The target is an HTH cro/C1-type domain-containing protein, or possibly one domain of it: MDWQKLLKEIYASGLTQKEMAKKLGVSQPWVNAVLQGRRGKKVSFDIGMAIKSLHETVKVKKIKQITYE

The starting binder is a nanobody, numbered sequentially rather than by an antibody scheme: QVQLQESGGGLVQAGGSLRLSCKASGITLSRYTTTWYRQAPGKERELVALITRDGRTFTVDSVKGRFTISRDNVQNTVYLEMNNLKPEDTAVYYCNAELIGTFEEYWGQGTQVTVSS

Here is the predicted structure of the unmutated complex.
């Protein structure tokens, strides 16, 4: 699983790094470190599930926006 | 049909500057997240900088303060302005455009940047 790519897509959806950290239950420096490529080769099961869930949430919202365009 | 074309690479001495361009045809870059990646020989491709649809940017710490990403919507072009170049910046630089929330993604062929000491 490419956690950096998933976080990049969540960030690009419109969330700040602080908002991502809150929703994922991690620190904002942790979010930044993964985006930087310094961290995120491994994540805990709970954090991995939170990332996947948030990514699916933003993916559904983006699909709706494209449909109305 | 969809094409991303990078340009502006070359050979430059350490401390020098280059501006890379990624010109798109077949898509409108302002609807996409555009990302510059780079890959040095024998290394994994790494994210350098990105610009979102709404113009927010993210730049990795190793180049922050030296590299600036920007977009010109009239020219349908994304730029990477690189200042104070270092030998460790030597790589092929790739432009990537992604329609976030989909699997629609495009890559350019890359442009070589070589920084001599």
């Amino acid at each position: 699983m490419d956690w950096q790519k998933l976080l990049k897509e969540i960030y690009a959806s419109g969330l700040t790094q602080k908002e991502m950290a809150k929703k994922l239950g991690v620190s904002q420096p942790w979010v930044n470190a993964v985006l930087q490529g310094r961290r995120g080769k491994k994540v805990s099961f709970d954090i991995g599930m939170a990332i996947k869930s948030l990514h699916e949430t933003v993916k559904v919202k983006k699909i709706k926006q494209i449909t109305y365009e | 049909q969809v094409q991303l074309q990078e340009s502006g690479g070359g050979l430059v001495q350490a401390g020098g500057s280059l501006r890379l361009s990624c010109k798109a045809s077949g898509i409108t870059l302002s609807r996409y997240t555009t990302t510059w990646y780079r890959q040095a020989p024998g290394k994994e491709r790494e994210l350098v900088a990105l610009i979102t649809r709404d113009g927010r940017t993210f730049t990795v710490d190793s180049v922050k303060g030296r590299f600036t990403i920007s977009r010109d919507n009239v020219q349908n072009t994304v730029y990477l302005e690189m200042n104070n170049l270092k030998p460790e910046d030597t790589a092929v630089y790739y432009c990537n455009a992604e329609l976030i929330g989909t699997f629609e993604e495009y890559w350019g062929q890359g442009t070589q940047v070589t920084v001599s000491s």

The site is mostly helical. The binder's CDR1 and CDR3 face target Lys5, Lys8, Glu9 and Ala12, CDR2 runs past target Tyr11 toward Leu35 and Gln36, and framework Asp61 pairs with target Arg38.

Structures and outcomes alike are computed, with a model's rating of the interface standing in for any assay. Each variant is built on, and compared with, the best design so far, the incumbent.

## Variant 1: positions 52 and 99

With Thr52Trp in CDR2 and Leu99Ala in CDR3, predicted binding is much weaker. Thr52 rests against target Ala12, while Leu99 has no consistent contact. The variant cannot be placed confidently. An indole may be too bulky here, but the mutations are not separated.

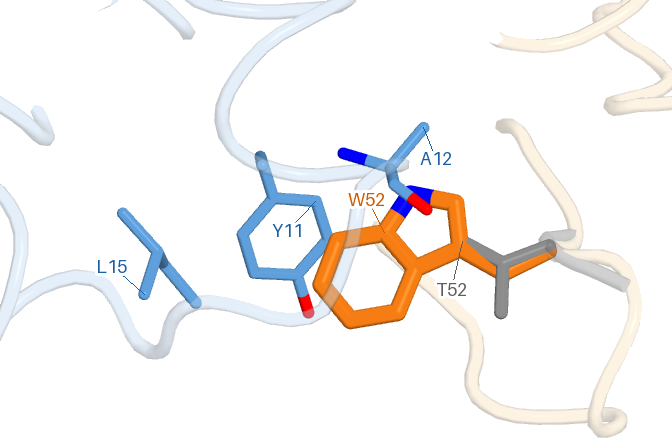
Thr52Trp overlaid on the incumbent's pose near target Tyr11, Ala12 and Leu15, with the old side chain gray, the new orange and target residues blue. Throughout, dashed lines are the polar contacts of just the one model drawn; the text counts only contacts that most of the models share.

## Variant 2: positions 33 and 101

Thr33Leu in CDR1 and Gly101Asp in CDR3 are together predicted to improve binding, and both carry forward. Threonine reaches only target Ala12, whereas the longer leucine also covers Lys8. Gly101 grazes target Lys59 and Ile63; aspartate lies against Lys62. Binder Ile100 picks up target Ser13, though binder Thr35 loses its hydrogen bond to Lys8. Either mutation could supply the gain.

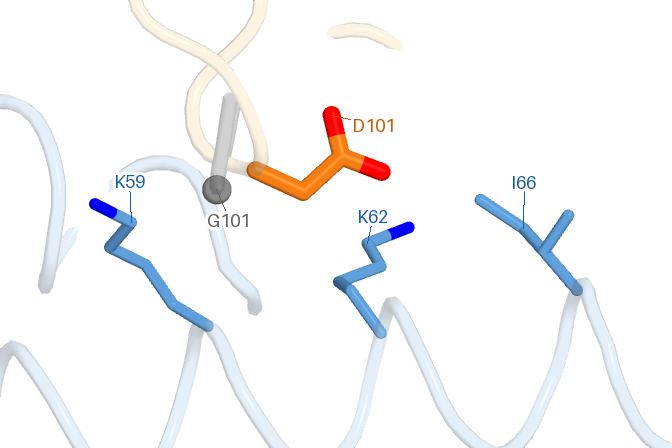
Gly101Asp with target Lys59, Lys62 and Ile66.

## Variant 3: positions 50 and 58

Leu50Tyr with Phe58Tyr, both in CDR2, scores far below the incumbent. Leu50 normally sits against target Lys8 and Tyr11, and Phe58 against Leu35 and Gln36. No reliable pose emerges, perhaps because one or both spots cannot accommodate a larger, more polar side chain.

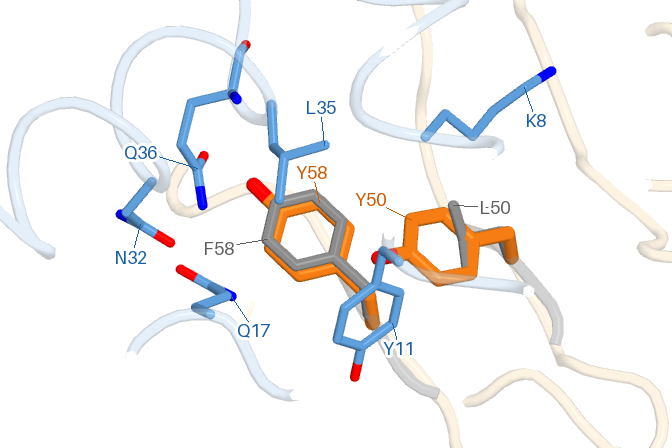
Leu50Tyr and Phe58Tyr overlaid on the incumbent's pose, with target Lys8, Tyr11, Leu35 and Gln36.

## Variant 4: positions 58 and 101

Phe58Gly plus Asp101Gly is predicted to diminish binding sharply. Glycines remove the ring covering target Leu35 and Gln36 and the side chain touching Lys62, and the model finds no convincing arrangement. Losing the ring seems the likelier cause, since the starting design docks with Gly101.

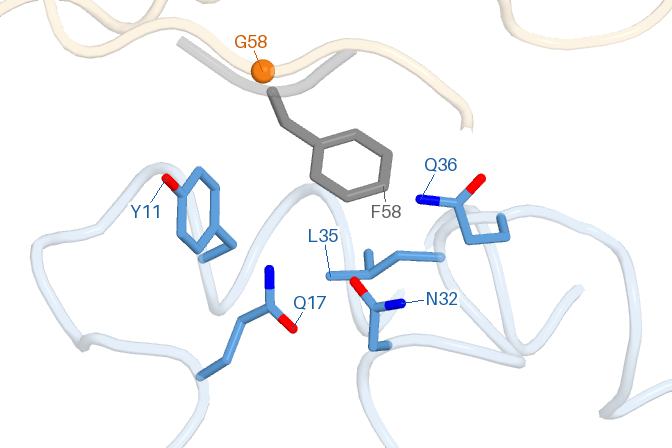
Phe58Gly overlaid on the incumbent's pose, near target Tyr11, Leu35 and Gln36.

## Variant 5: position 52

Thr52Gly alone leaves predicted binding weaker. The incumbent's threonine fits against target Tyr11 and Ala12, and glycine keeps neither contact. Binder Ile100 also leaves target Ser13. Hydrogen bonds gained from binder Thr35 to target Lys8, and from binder Arg56 to the target Gly14 backbone, apparently do not compensate. A compact side chain seems to fill this space best.

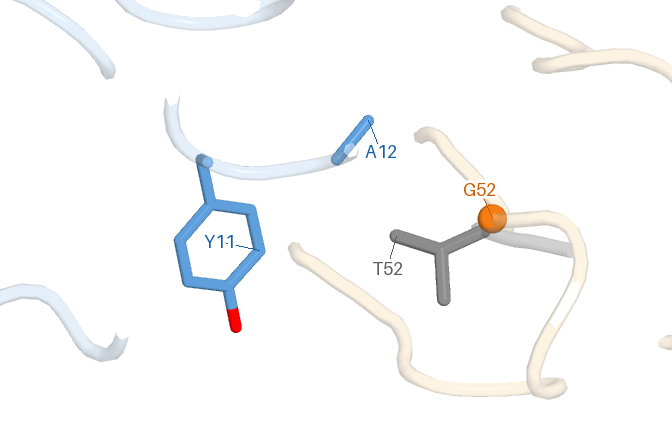
Thr52Gly with target Tyr11 and Ala12.

## Variant 6: positions 56 and 101

Combining Arg56Leu in CDR2 with Asp101Glu is predicted to impair binding severely. Arg56 hydrogen-bonds to the backbone of target Tyr11 and Leu15 and lies over Gly14, while Asp101 touches Lys62. The variant's placement is uncertain. Leucine's side chain cannot donate hydrogen bonds, a plausible explanation, though the longer acid may contribute.

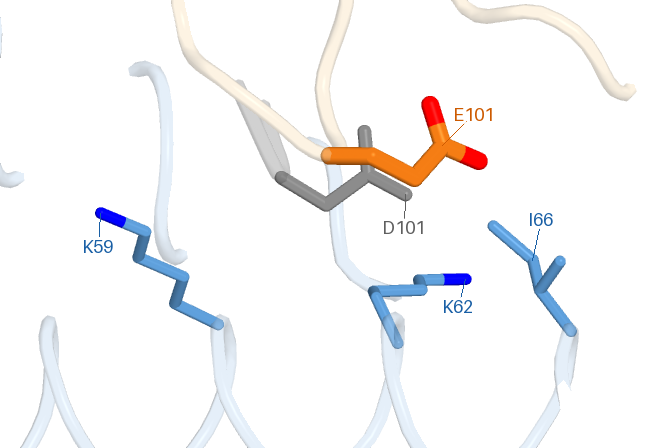
Asp101Glu with target Lys59, Lys62 and Ile66.

## Variant 7: position 96

Asn96Gln in CDR3 is predicted to boost binding, and this variant becomes the incumbent. Asparagine only brushes target Lys8, whereas glutamine hydrogen-bonds to it, and binder Thr35 regains its own bond to that lysine. One extra methylene appears to bring the amide within reach of the ammonium group.

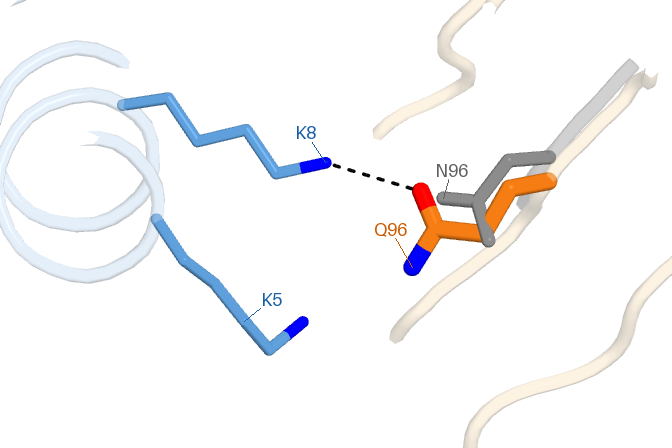
Asn96Gln with target Lys5 and Lys8.

## Variant 8: position 50

Predicted binding is far weaker with Leu50Asp. Leucine's contacts with target Lys8 and Tyr11 give way to a complex with no dependable pose. An acid beside a lysine sounds attractive, but this position probably needs a snug nonpolar surface against the lysine's hydrocarbon stem and the tyrosine ring. That would also fit the earlier Leu50Tyr variant.

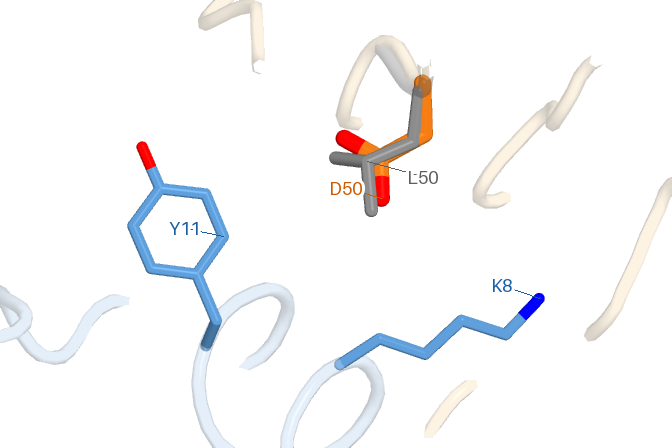
Leu50Asp overlaid on the incumbent's pose, with target Lys8 and Tyr11.

## Variant 9: positions 53 and 101

Arg53Pro in CDR2, together with the reversion Asp101Gly, scores above the incumbent, and both are kept. Arg53 puts a positive charge near target Lys62; proline removes it and just skims Ala12. Position 101 goes from resting on target Lys62 to glancing contact with Lys59, Lys62 and Ile63, and binder Ile100 lets go of target Ser13 and Lys62. Relieved repulsion may outweigh the lost packing, although neither mutation is tested alone.

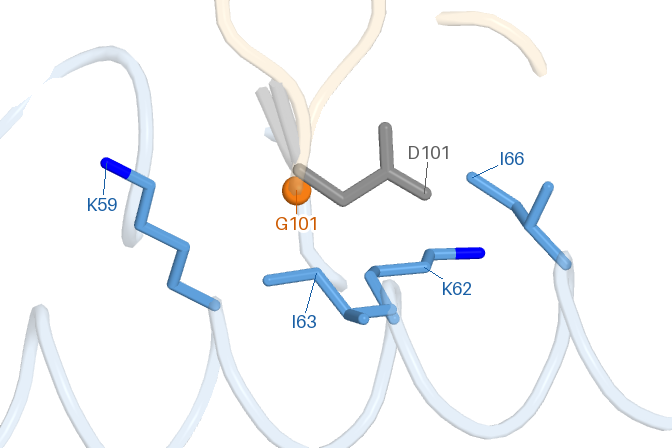
Asp101Gly with target Lys59, Lys62, Ile63 and Ile66.

## Variant 10: position 105

Glu105Asp in CDR3 leaves predicted binding essentially unchanged, so glutamate stays. Both acids form a salt bridge with target Lys5, whose flexibility presumably absorbs the difference in length. Binder Ile100 loses contact with target Glu9 at no evident cost.

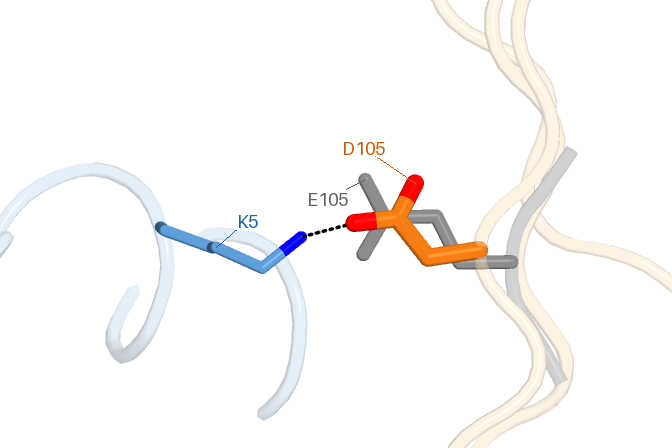
Glu105Asp with target Lys5.

## Variant 11: positions 33 and 58

The pair Leu33Glu and Phe58Ile scores well below the incumbent. Leu33 spans target Lys8, Glu9 and Ala12, and Phe58 covers Leu35 and Gln36; with both replaced, the model cannot settle on a pose. Glutamate could be repelled by target Glu9, and branched isoleucine may substitute poorly for a flat ring.

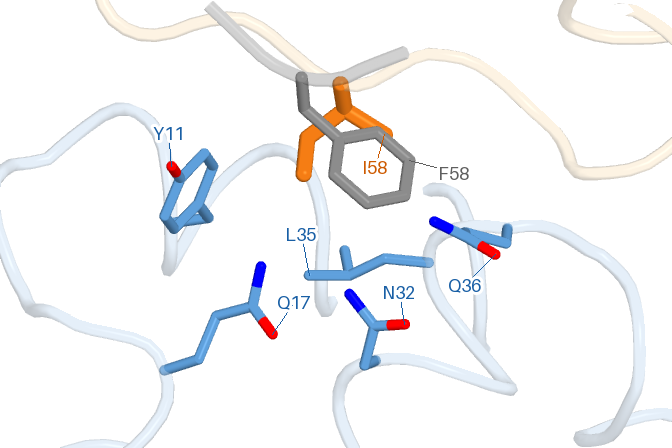
Phe58Ile near target Tyr11, Leu35 and Gln36.

## Variant 12: positions 98 and 105

Glu98Phe and Glu105Asp, both in CDR3, make predicted binding much weaker. Glu98 bridges target Lys5 and Lys8, despite sitting near the like-charged Glu9. Phenylalanine keeps only the packing against Glu9, and Asp105 now disengages from Lys5. Binder Thr57 loses its backbone hydrogen bond to target Tyr11, while binder Ile100 gains target Lys62. Because Glu105Asp is neutral alone, Glu98Phe is implicated, probably through the lost salt bridges.

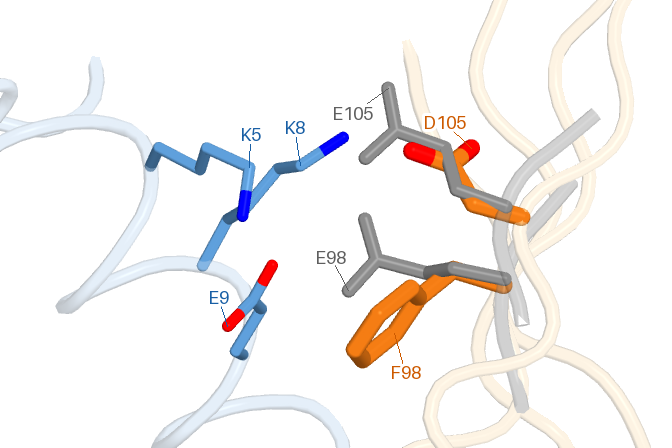
Glu98Phe and Glu105Asp with target Lys5, Lys8 and Glu9.

## Variant 13: positions 33 and 57

Leu33Ile with Thr57Tyr in CDR2 scores about level with the incumbent, and neither is retained. Isoleucine covers target Lys8, Glu9 and Ala12 as leucine does. Position 57 binds target Tyr11 through its backbone, which may explain why the side chain can vary. Binder Ile100 adds contacts with target Ser13 and Lys62, and binder Gly101 a backbone hydrogen bond to target Glu9, without net benefit.

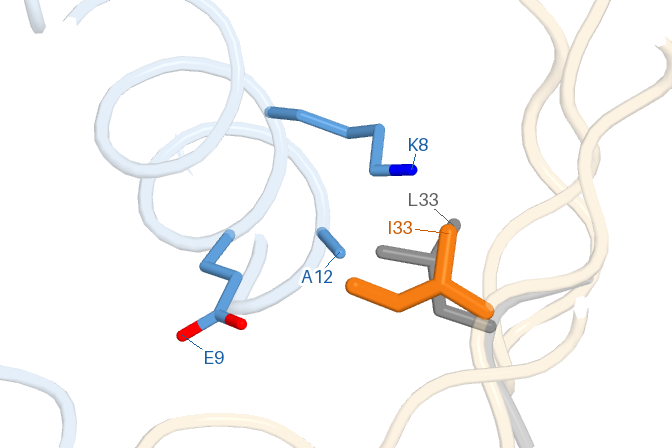
Leu33Ile with target Lys8, Glu9 and Ala12.

## Variant 14: positions 58 and 101

Phe58Gly paired with Gly101Glu is predicted to impair binding greatly. The ring on target Leu35 and Gln36 disappears, an acid replaces a glycine that hardly touches Lys59, Lys62 and Ile63, and no trustworthy pose results. Every variant lacking Phe58 has fared this way, although each carries a second mutation.

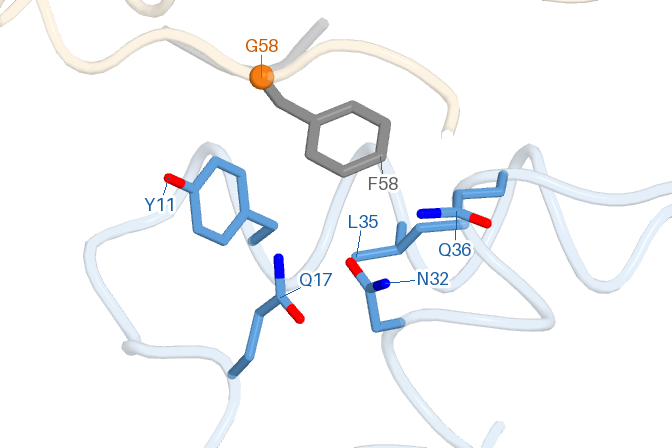
Phe58Gly near target Tyr11, Leu35 and Gln36.

## Variant 15: position 53

Pro53Gly makes little difference to predicted binding, and proline remains. Its faint contact with target Ala12 vanishes, as does the packing of binder Arg56 on target Tyr11. This suggests that any benefit of Arg53Pro comes from removing arginine rather than from proline's rigidity.

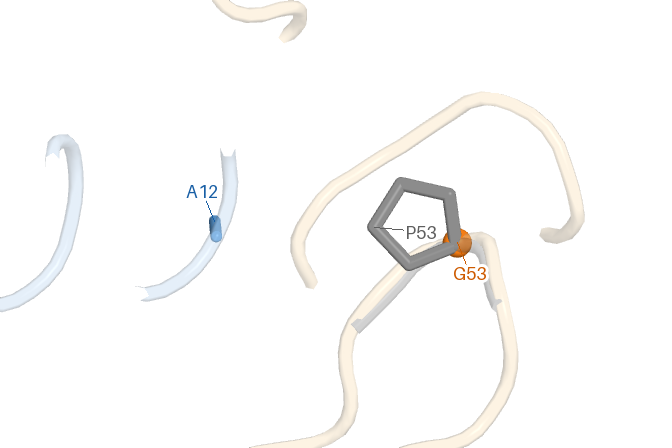
Pro53Gly with target Ala12.

## Variant 16: positions 96 and 99

Gln96Met with Leu99Val is predicted to diminish binding, and the incumbent stands. Methionine has the length but not the amide, so the hydrogen bond to target Lys8 dwindles to a slight touch. Valine gives up leucine's marginal contact with target Ile66. The lost bond is the more likely cause, though the two mutations are confounded.

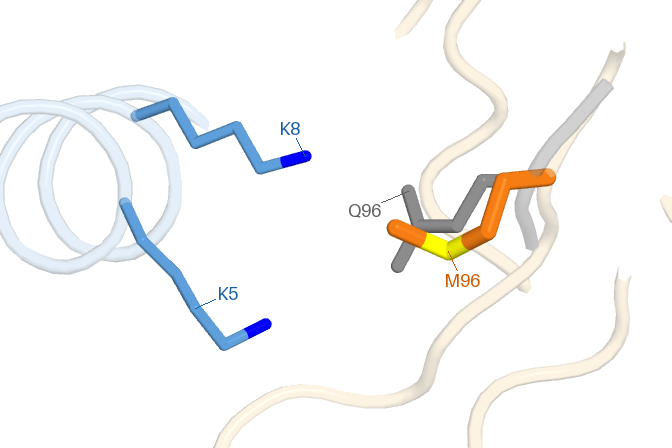
Gln96Met with target Lys5 and Lys8.

## What the target wants

The best design is variant 9, which differs from the start by Thr33Leu, Arg53Pro and Asn96Gln: QVQLQESGGGLVQAGGSLRLSCKASGITLSRYLTTWYRQAPGKERELVALITPDGRTFTVDSVKGRFTISRDNVQNTVYLEMNNLKPEDTAVYYCQAELIGTFEEYWGQGTQVTVSS

Its predicted binding is much stronger than the starting design's, and the modelled interface is moderately confident.

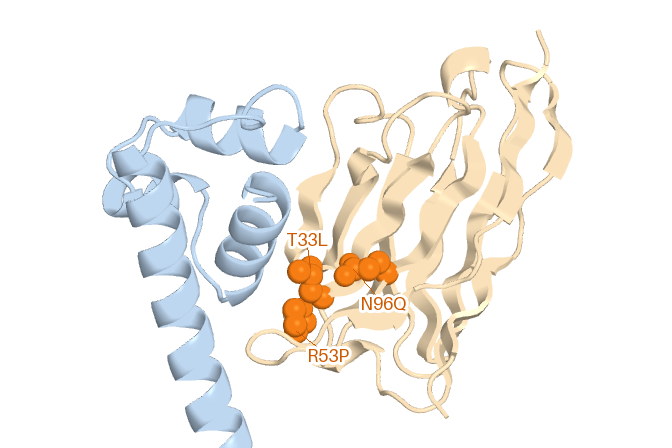
The final complex, with the target pale blue, the binder pale orange and side chains that differ from the start as orange spheres.

The predictions favor surrounding target Lys8 with polar partners: binder Thr35, Tyr37, an amide long enough to reach from position 96, and Glu98. Target Lys5 takes salt bridges from Glu98 and from either acid at 105.

Packing along the same helix favors leucine or isoleucine at binder position 33, leucine at 50 and a compact threonine at 52. Binder Arg56, bonded to the target backbone, and Phe58, on target Leu35 and Gln36, look worth preserving, though the evidence comes only from paired mutations. Binder Asp61, never mutated, holds target Gln36 and Arg38. Position 57 appears tolerant, and 101 needs no side chain.

The clearest things to avoid are aspartate at 50, glycine at 52 and an aromatic in place of the acid at 98. More tentatively, the predictions disfavor bulk at 50 or 52, an acid at 33, and a positive charge at 53 beside target Lys62.